Interviewer: The target is the bacterial UPF0310 protein K1X44_03370: MARHFIGVVSKNHVMRGIDMGIAQVCHGKKSSLLRMKKGDWLCYYSPKISMESNEPLQYFTALGQMVDDIVYQVIESENFKPFRRKVHYEKINEIPIKPFIPLLSFIKNKKSWGYIFRYGLIEIPESDFHLISQAMKNKIDTKGNLGYNNKTIQ

The starting antibody Fv, numbered sequentially along each chain, is: VH: QVQLVQSGAEVKKPGASVKVSCKASGYTFTNYFISWVRQAPGQGLEWMGWIYPYNGRTSYNQKLQGRVTMTTDTSTSTAYMELRSLRSDDTAVYYCARANFSISFSLDYWGQGTLVTVSS VL: DIVMTQSPDSLAVSLGERATINCKSSQSLALGNGIDQDLTWYQQKPGQPPKLLIYWGSNRASGVPDRFSGSGSGTDFTLTISSLQAEDVAVYYCQSFEDEPLTFGQGTKLEIK

Co-folded model of the target and the binder:
Amino acid sequence: MARHFIGVVSKNHVMRGIDMGIAQVCHGKKSSLLRMKKGDWLCYYSPKISMESNEPLQYFTALGQMVDDIVYQVIESENFKPFRRKVHYEKINEIPIKPFIPLLSFIKNKKSWGYIFRYGLIEIPESDFHLISQAMKNKIDTKGNLGYNNKTIQ
Amino acid sequence: QVQLVQSGAEVKKPGASVKVSCKASGYTFTNYFISWVRQAPGQGLEWMGWIYPYNGRTSYNQKLQGRVTMTTDTSTSTAYMELRSLRSDDTAVYYCARANFSISFSLDYWGQGTLVTVSS
Amino acid sequence: DIVMTQSPDSLAVSLGERATINCKSSQSLALGNGIDQDLTWYQQKPGQPPKLLIYWGSNRASGVPDRFSGSGSGTDFTLTISSLQAEDVAVYYCQSFEDEPLTFGQGTKLEIK
Repeated sequence: MARHFIGVVSKNHVMRGIDMGIAQVCHGKKSSLLRMKKGDWLCYYSPKISMESNEPLQYFTALGQMVDDIVYQVIESENFKPFRRKVHYEKINEIPIKPFIPLLSFIKNKKSWGYIFRYGLIEIPESDFHLISQAMKNKIDTKGNLGYNNKTIQ
Repeated sequence: QVQLVQSGAEVKKPGASVKVSCKASGYTFTNYFISWVRQAPGQGLEWMGWIYPYNGRTSYNQKLQGRVTMTTDTSTSTAYMELRSLRSDDTAVYYCARANFSISFSLDYWGQGTLVTVSS
Repeated sequence: DIVMTQSPDSLAVSLGERATINCKSSQSLALGNGIDQDLTWYQQKPGQPPKLLIYWGSNRASGVPDRFSGSGSGTDFTLTISSLQAEDVAVYYCQSFEDEPLTFGQGTKLEIK
């Protein structure tokens, strides 16, 4: 009975979350993290590399599973005290979203597909999640970039 | 050793239907789309549609005017493409191909093709 | 719909010489990582099904010889065979999965001069 979510987070914040083994979504809101339970799945969609960038990335950038039901608060700065959860992240390859858009049932309007991601955390059908997660986890059956590789220019 | 093995050549009259099978082996059938592509004699490739064996979802090329139905049987790892109301310009080699989600749905393995001839 | 236009429609190249095939798309195929393109090349030898050659614009599929390379970005793409071999006689197709219906370029027939 695991549920499946997409969190909308810039790639630089995804990378920090992976390093720390945590999820922080929807600008650090507690209520969003409380929607997930132990064993639920989270896939990150990154529209941009960073919040300051105007250049689109538009990739699925991480895949993980909620370790427990604990939501806790941290102090990042005097004016920013976000909530977090522990996540076990899978080893994956980042993949672009655009080829998936005609195939994902939760995207109702294909011409305005980005609209749904303004919500920051969305629950999606298991079959859509399976499509994305298998593509991210599969070993590429070619000699190109197998396993974990950073294809983004720094 | 991914393989896609298609059913044999068919000769049909206009107005009939044809159903081509594509048996997959060497991979987890429900993890990849199956795309159908046809090629008229001396012509280029025409995408017909795809099917997702995981849940049976399909998308069809609108140019086929609703004459195509794609199905799968996951117990036998077999995809099917049925084209109805055949016309002489449906004479072609029909291919099934596996779409690889990890590389933008590139068609990484192809069946051997099935010649369908539609003649009076 | 996305339109994929190949040029030339056919070409003849001497054994050991360089062959160049172009593909243009009606819209940008650039992916957000700044490196990869949503552009695939297929090779179809006479009497055979098509075979995956290049994915993401420049990545060779397994078993594809080093003489094959893909390049280009945005809307203009090139498949290059650096030293043509007899077994390279085929029709070459480009494709994008960016939009439905999925379209192939019209094909470029490569022959030995």

Designer: Every structure and outcome here is a computed prediction, with nothing measured in a lab.

Interviewer: What comes of F to S at heavy position 101, with A to V at light 30?

Designer: It is predicted to bind more tightly and becomes the working design. The serine keeps contact with target F100 but gives up L131 and A135, while heavy Y32 gains a hydrogen bond to target N138. Light 30 has no steady contact either way. A smaller residue may let the heavy loop settle, though neither swap is tested alone.

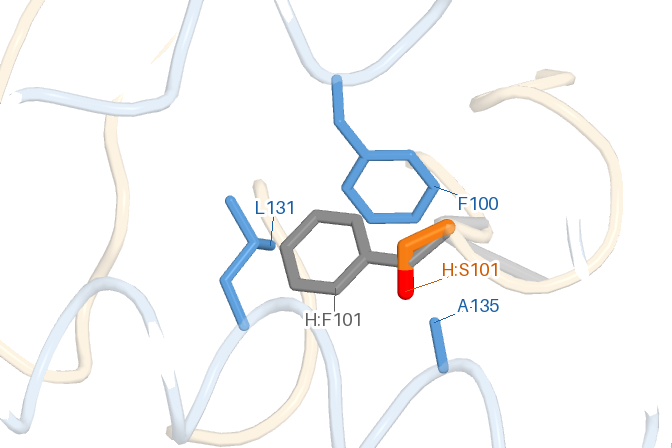
Heavy F to S at 101, with the old side chain gray, the new orange, and target F100, L131 and A135 blue. In every panel, a dashed line is a polar contact in that particular model; some don't hold up in repeat predictions, and the text doesn't count them.

Interviewer: And Y to L at heavy 52, with S back to F at heavy 101?

Designer: Predicted binding is far weaker. Heavy Y52 rests against target L131 and hydrogen-bonds to its backbone, a bond leucine's side chain cannot make. The variant has no reliable placement, so its contacts are unknown.

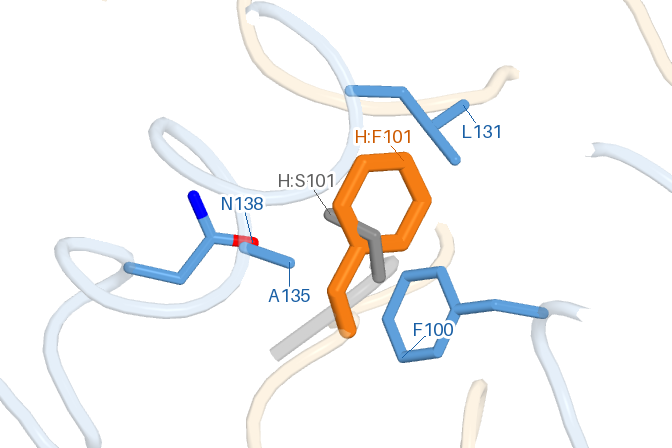
Heavy S to F at 101, beside target F100, L131, A135 and N138.

Interviewer: What about Y to F at heavy 54 and F to L at light 97?

Designer: That design is predicted to bind more weakly. The heavy ring still lies against target E126, S127 and H130, but lacks the hydroxyl that bonds to E126. Light 97 leaves target P102 and L103 and only grazes P99. Either loss could matter.

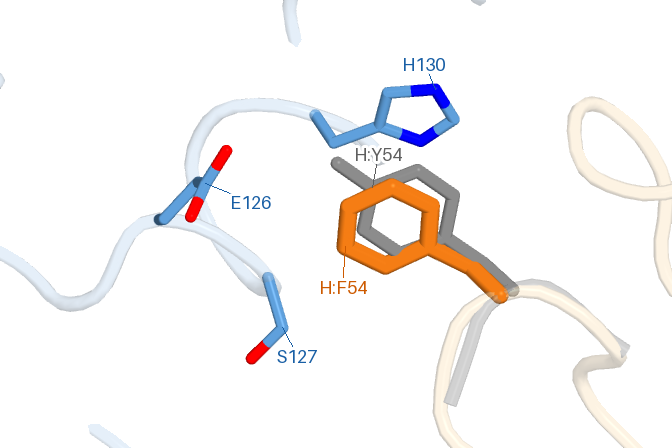
Heavy Y to F at 54, beside target E126, S127 and H130.

Interviewer: F to L at heavy 105, with S to N at light 62?

Designer: It is predicted to bind far more weakly. Heavy F105 spans a hydrophobic patch of target P99, F100, L103 and L131, whereas leucine reaches only L103. Light 62 loses just faint contacts, so I suspect the missing ring.

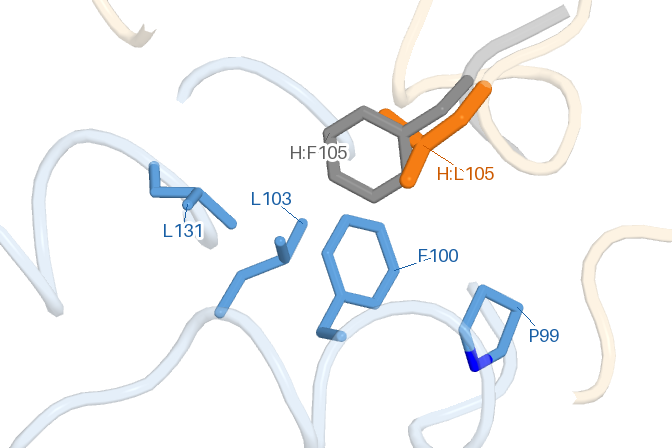
Heavy F to L at 105, with target P99, F100, L103 and L131.

Interviewer: How about F to Q at heavy 33, G to F at light 32 and A to Y at light 61?

Designer: Predicted binding is about the same, and the working design stays. Heavy 33 keeps target L103 but loses L131, while the new light F32 lies against target P56, L57 and Q58. These may offset each other. Light 61 makes no steady contact.

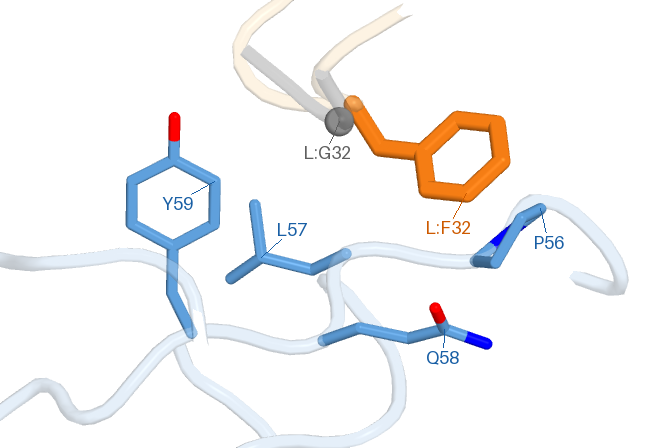
Light G to F at 32, near target P56, L57, Q58 and Y59.

Interviewer: And F to Y at heavy 33, with F to L at heavy 105?

Designer: Much weaker binding is predicted. The tyrosine adds a hydrogen bond to the backbone of target L103, but the leucine loses target F100 and L131. Both designs with this leucine also separate light F97 from target L103, suggesting that the heavy ring supports neighboring contacts.

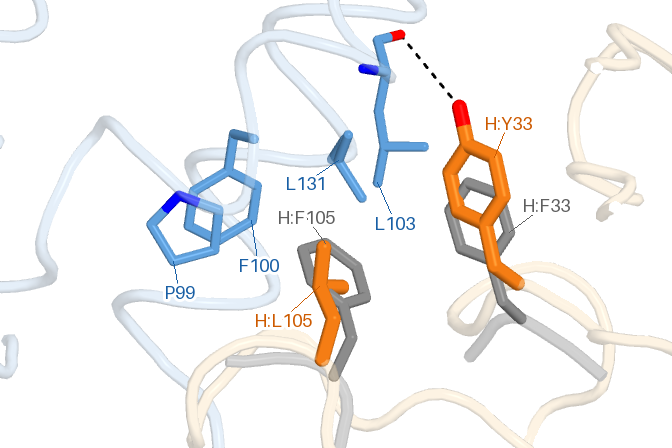
Heavy F to L at 105 and F to Y at 33, with target P99, F100, L103 and L131.

Interviewer: What does Y to Q at heavy 54 do, alongside A to L at light 61?

Designer: The design is predicted to bind far more weakly. Glutamine touches target S127 but loses E126 and H130. The antibody shifts, breaking the bonds from heavy N31 and Y32 to target Q134 and N138. Light 61 still has no steady contact, which points toward the lost tyrosine.

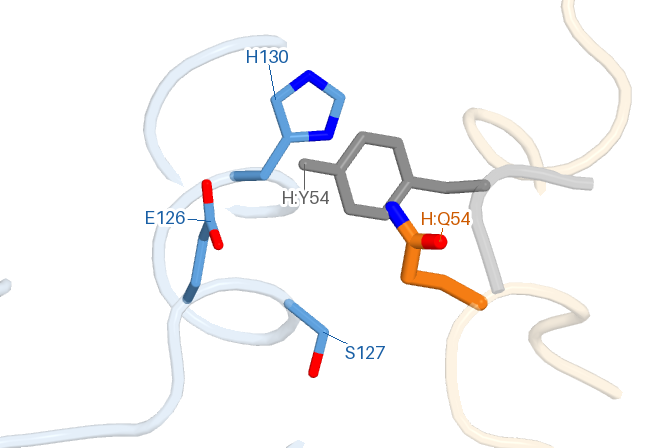
Heavy Y to Q at 54, beside target E126, S127 and H130.

Interviewer: S to W at heavy 101, with A to Q at light 61?

Designer: Predicted binding weakens sharply. Tryptophan meets target Q134 and A135 instead of F100, and the antibody shifts, losing those same two bonds. The bulky ring probably fits poorly here, since light 61 remains out of steady contact.

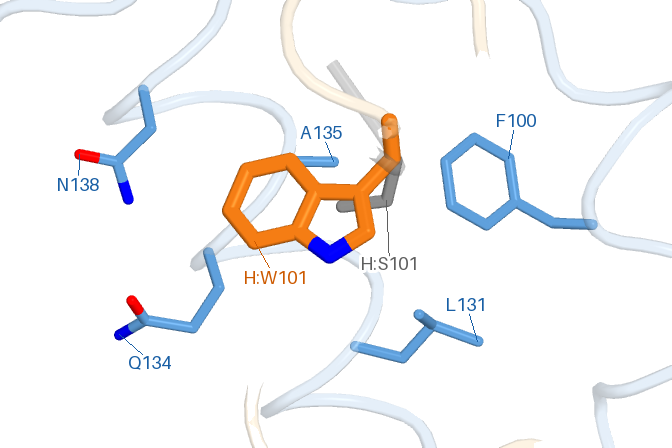
Heavy S to W at 101, among target F100, L131, Q134, A135 and N138.

Interviewer: What about F to E at heavy 105 and G to N at light 32?

Designer: It is predicted to bind far more weakly. No trustworthy pose emerges, so there are no new contacts to read. Replacing the heavy ring with a charge against the target's hydrophobic patch is plausibly costly.

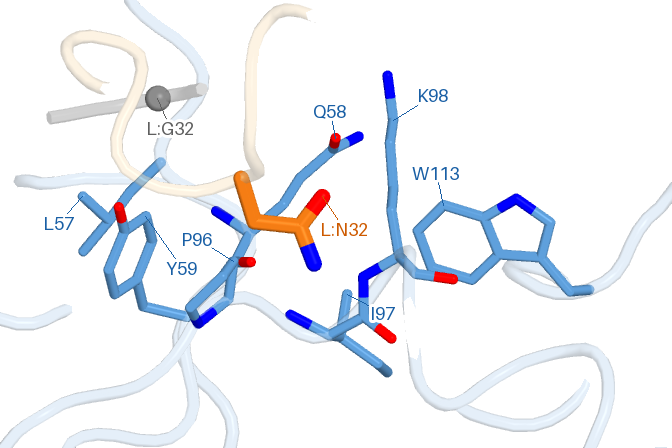
Light G to N at 32, overlaid on the working design's pose, near target L57, Q58, Y59 and P96.

Interviewer: And N to T at heavy 31, with Y to S at heavy 32?

Designer: The prediction is much weaker binding. The original pair hydrogen-bonds to target H130, Q134 and N138. Threonine merely touches H130, and serine seems too short to reach N138.

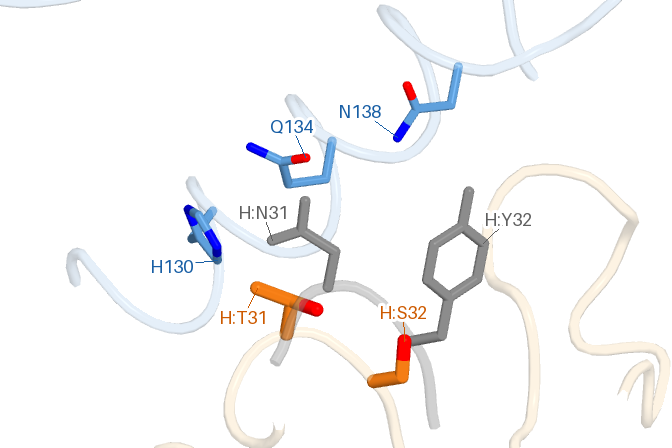
Heavy N to T at 31 and Y to S at 32, with target H130, Q134 and N138.

Interviewer: Suppose the swaps are N to E at heavy 31 and Y to E at heavy 32?

Designer: That design is predicted to bind more weakly than the working design. Both glutamates bond to target Q134, heavy E31 through its backbone, but the bonds to target H130 and N138 disappear. Holding Q134 may soften the loss.

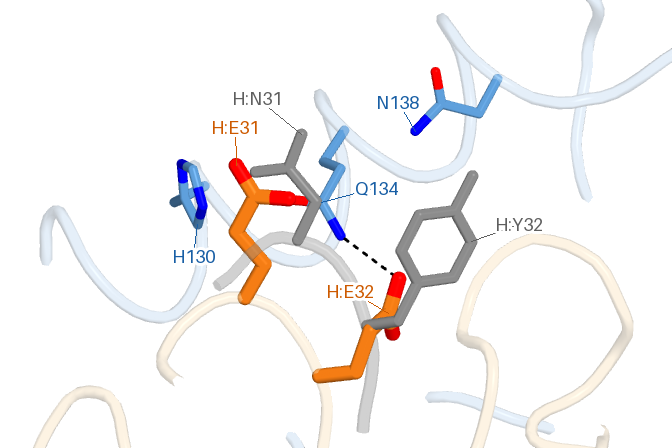
Heavy N to E at 31 and Y to E at 32, with target H130, Q134 and N138.

Interviewer: How about Y to F at heavy 32 and D to T at light 38?

Designer: It is predicted to bind more tightly, so both swaps join the working design. Heavy 32 loses its bond to target N138, light 38 still only brushes target P99, and light D36 gains a bond to target Y59. These contacts do not clearly explain the gain.

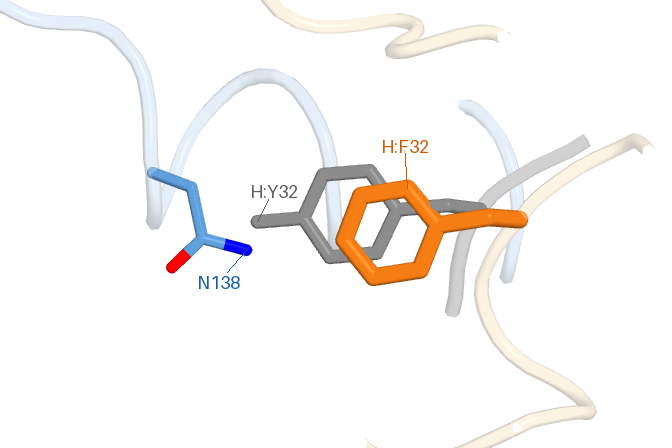
Heavy Y to F at 32, near target N138.

Interviewer: F to S at heavy 105, with F to Y at light 97?

Designer: Weaker binding is predicted. Serine only skims target P99, leaving the rest of the patch that the heavy ring covers. The light tyrosine keeps target P99 but loses P102, and heavy Y54 lets go of target E126.

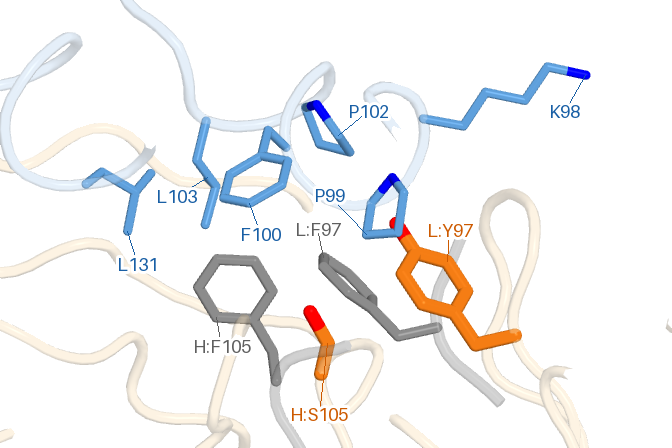
Heavy F to S at 105 and light F to Y at 97, with target P99, F100, P102, L103 and L131.

Interviewer: What about S to A at heavy 102, F to Y at light 97 and P to A at light 101?

Designer: This is predicted to bind more tightly and becomes the working design. Heavy 102 gives up its bond to the backbone of target A135 and nestles against N138 and I140. The pose shifts, with light Y97 bonding to the backbone of target P99, and heavy N100 to that of target K139. Light 101 has no steady contact, though removing proline may relax its loop. No single swap can take the credit.

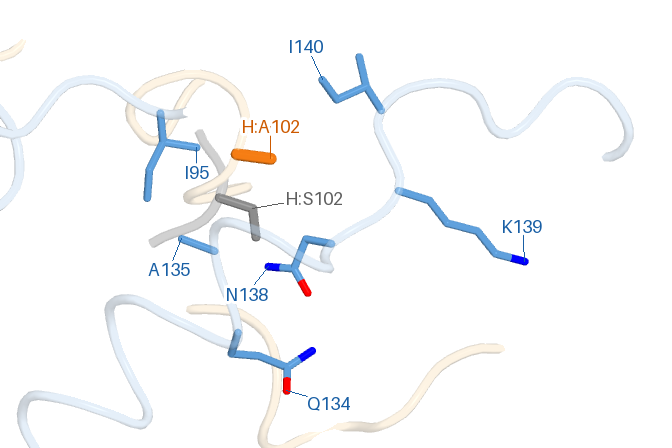
Heavy S to A at 102, among target A135, N138, K139 and I140.

Interviewer: And F to I at heavy 32, with S to N at heavy 101?

Designer: It is predicted to bind more weakly. Both positions still touch target N138, and heavy 101 keeps its hydrogen bond there and its contacts with target F100 and A135. The contacts leave the loss unexplained.

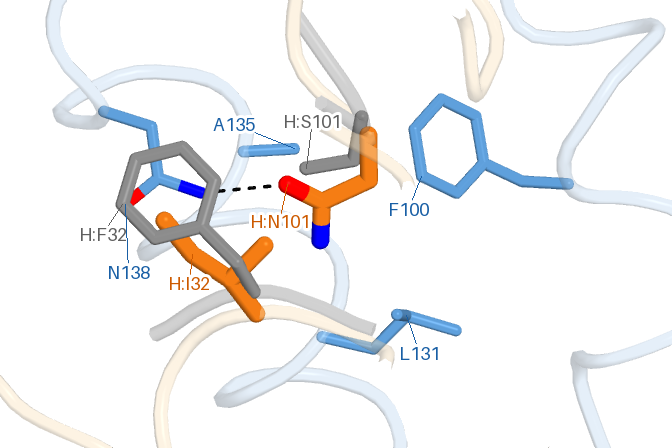
Heavy S to N at 101 and F to I at 32, with target F100, L131, A135 and N138.

Interviewer: N to F at heavy 31, with Y to F at light 97?

Designer: Predicted binding is essentially unchanged, so neither swap is kept. Heavy 31 still touches target Q134 and bonds to N138 through its own backbone, which needs no particular side chain. Light 97 loses its bond to target P99 but stays against it as the pose shifts.

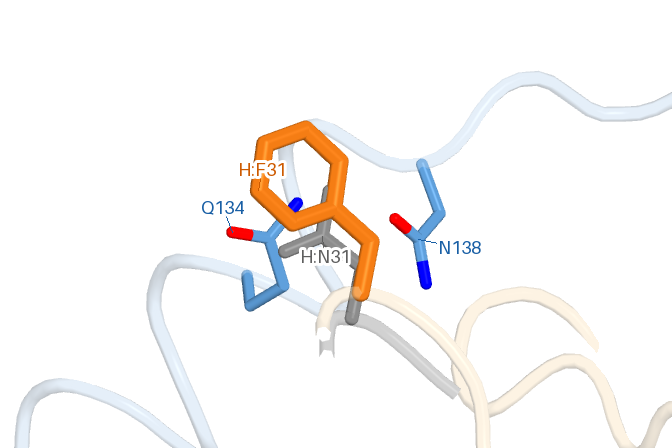
Heavy N to F at 31, beside target Q134 and N138.

Interviewer: Which design is best overall?

Designer: The working design, predicted to bind far more tightly than the start. It carries heavy F32, S101 and A102, and light V30, T38, Y97 and A101: VH: QVQLVQSGAEVKKPGASVKVSCKASGYTFTNFFISWVRQAPGQGLEWMGWIYPYNGRTSYNQKLQGRVTMTTDTSTSTAYMELRSLRSDDTAVYYCARANSAISFSLDYWGQGTLVTVSS VL: DIVMTQSPDSLAVSLGERATINCKSSQSLVLGNGIDQTLTWYQQKPGQPPKLLIYWGSNRASGVPDRFSGSGSGTDFTLTISSLQAEDVAVYYCQSYEDEALTFGQGTKLEIK

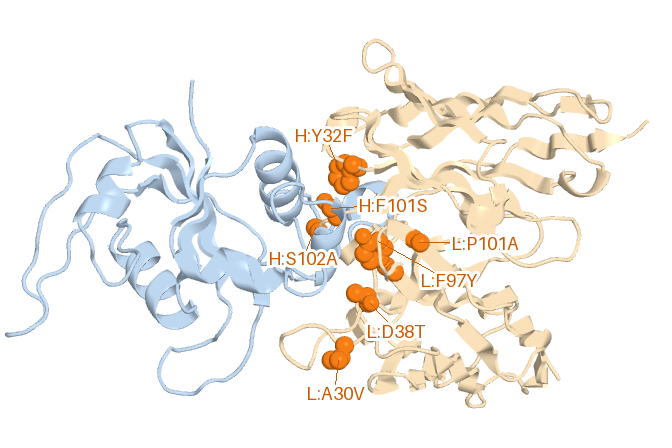
The whole final complex, with the target pale blue, the binder pale orange and the changed side chains as orange spheres.

Interviewer: So what does this target want from a binder?

Designer: The swaps come in groups, so the lessons for single positions are inferences. The predictions favor aromatic rings over the hydrophobic patch of target P99, F100, L103 and L131. Heavy F105 is the clearest case, supported by heavy F33 and Y52 and by phenylalanine or tyrosine at light 97. They also favor tyrosine at heavy 54, offering a ring to target H130 and a hydroxyl to E126.

Near target A135, N138 and I140, they favor small residues: serine at heavy 101 and alanine at heavy 102. Heavy 32 does best with a ring, while heavy 31 accepts asparagine or phenylalanine against target Q134 in the final setting.

They argue against leucine, serine or glutamate at heavy 105, extra bulk at heavy 101, and replacing heavy Y54. An added hydrogen bond is not expected to make up for uncovering the hydrophobic patch.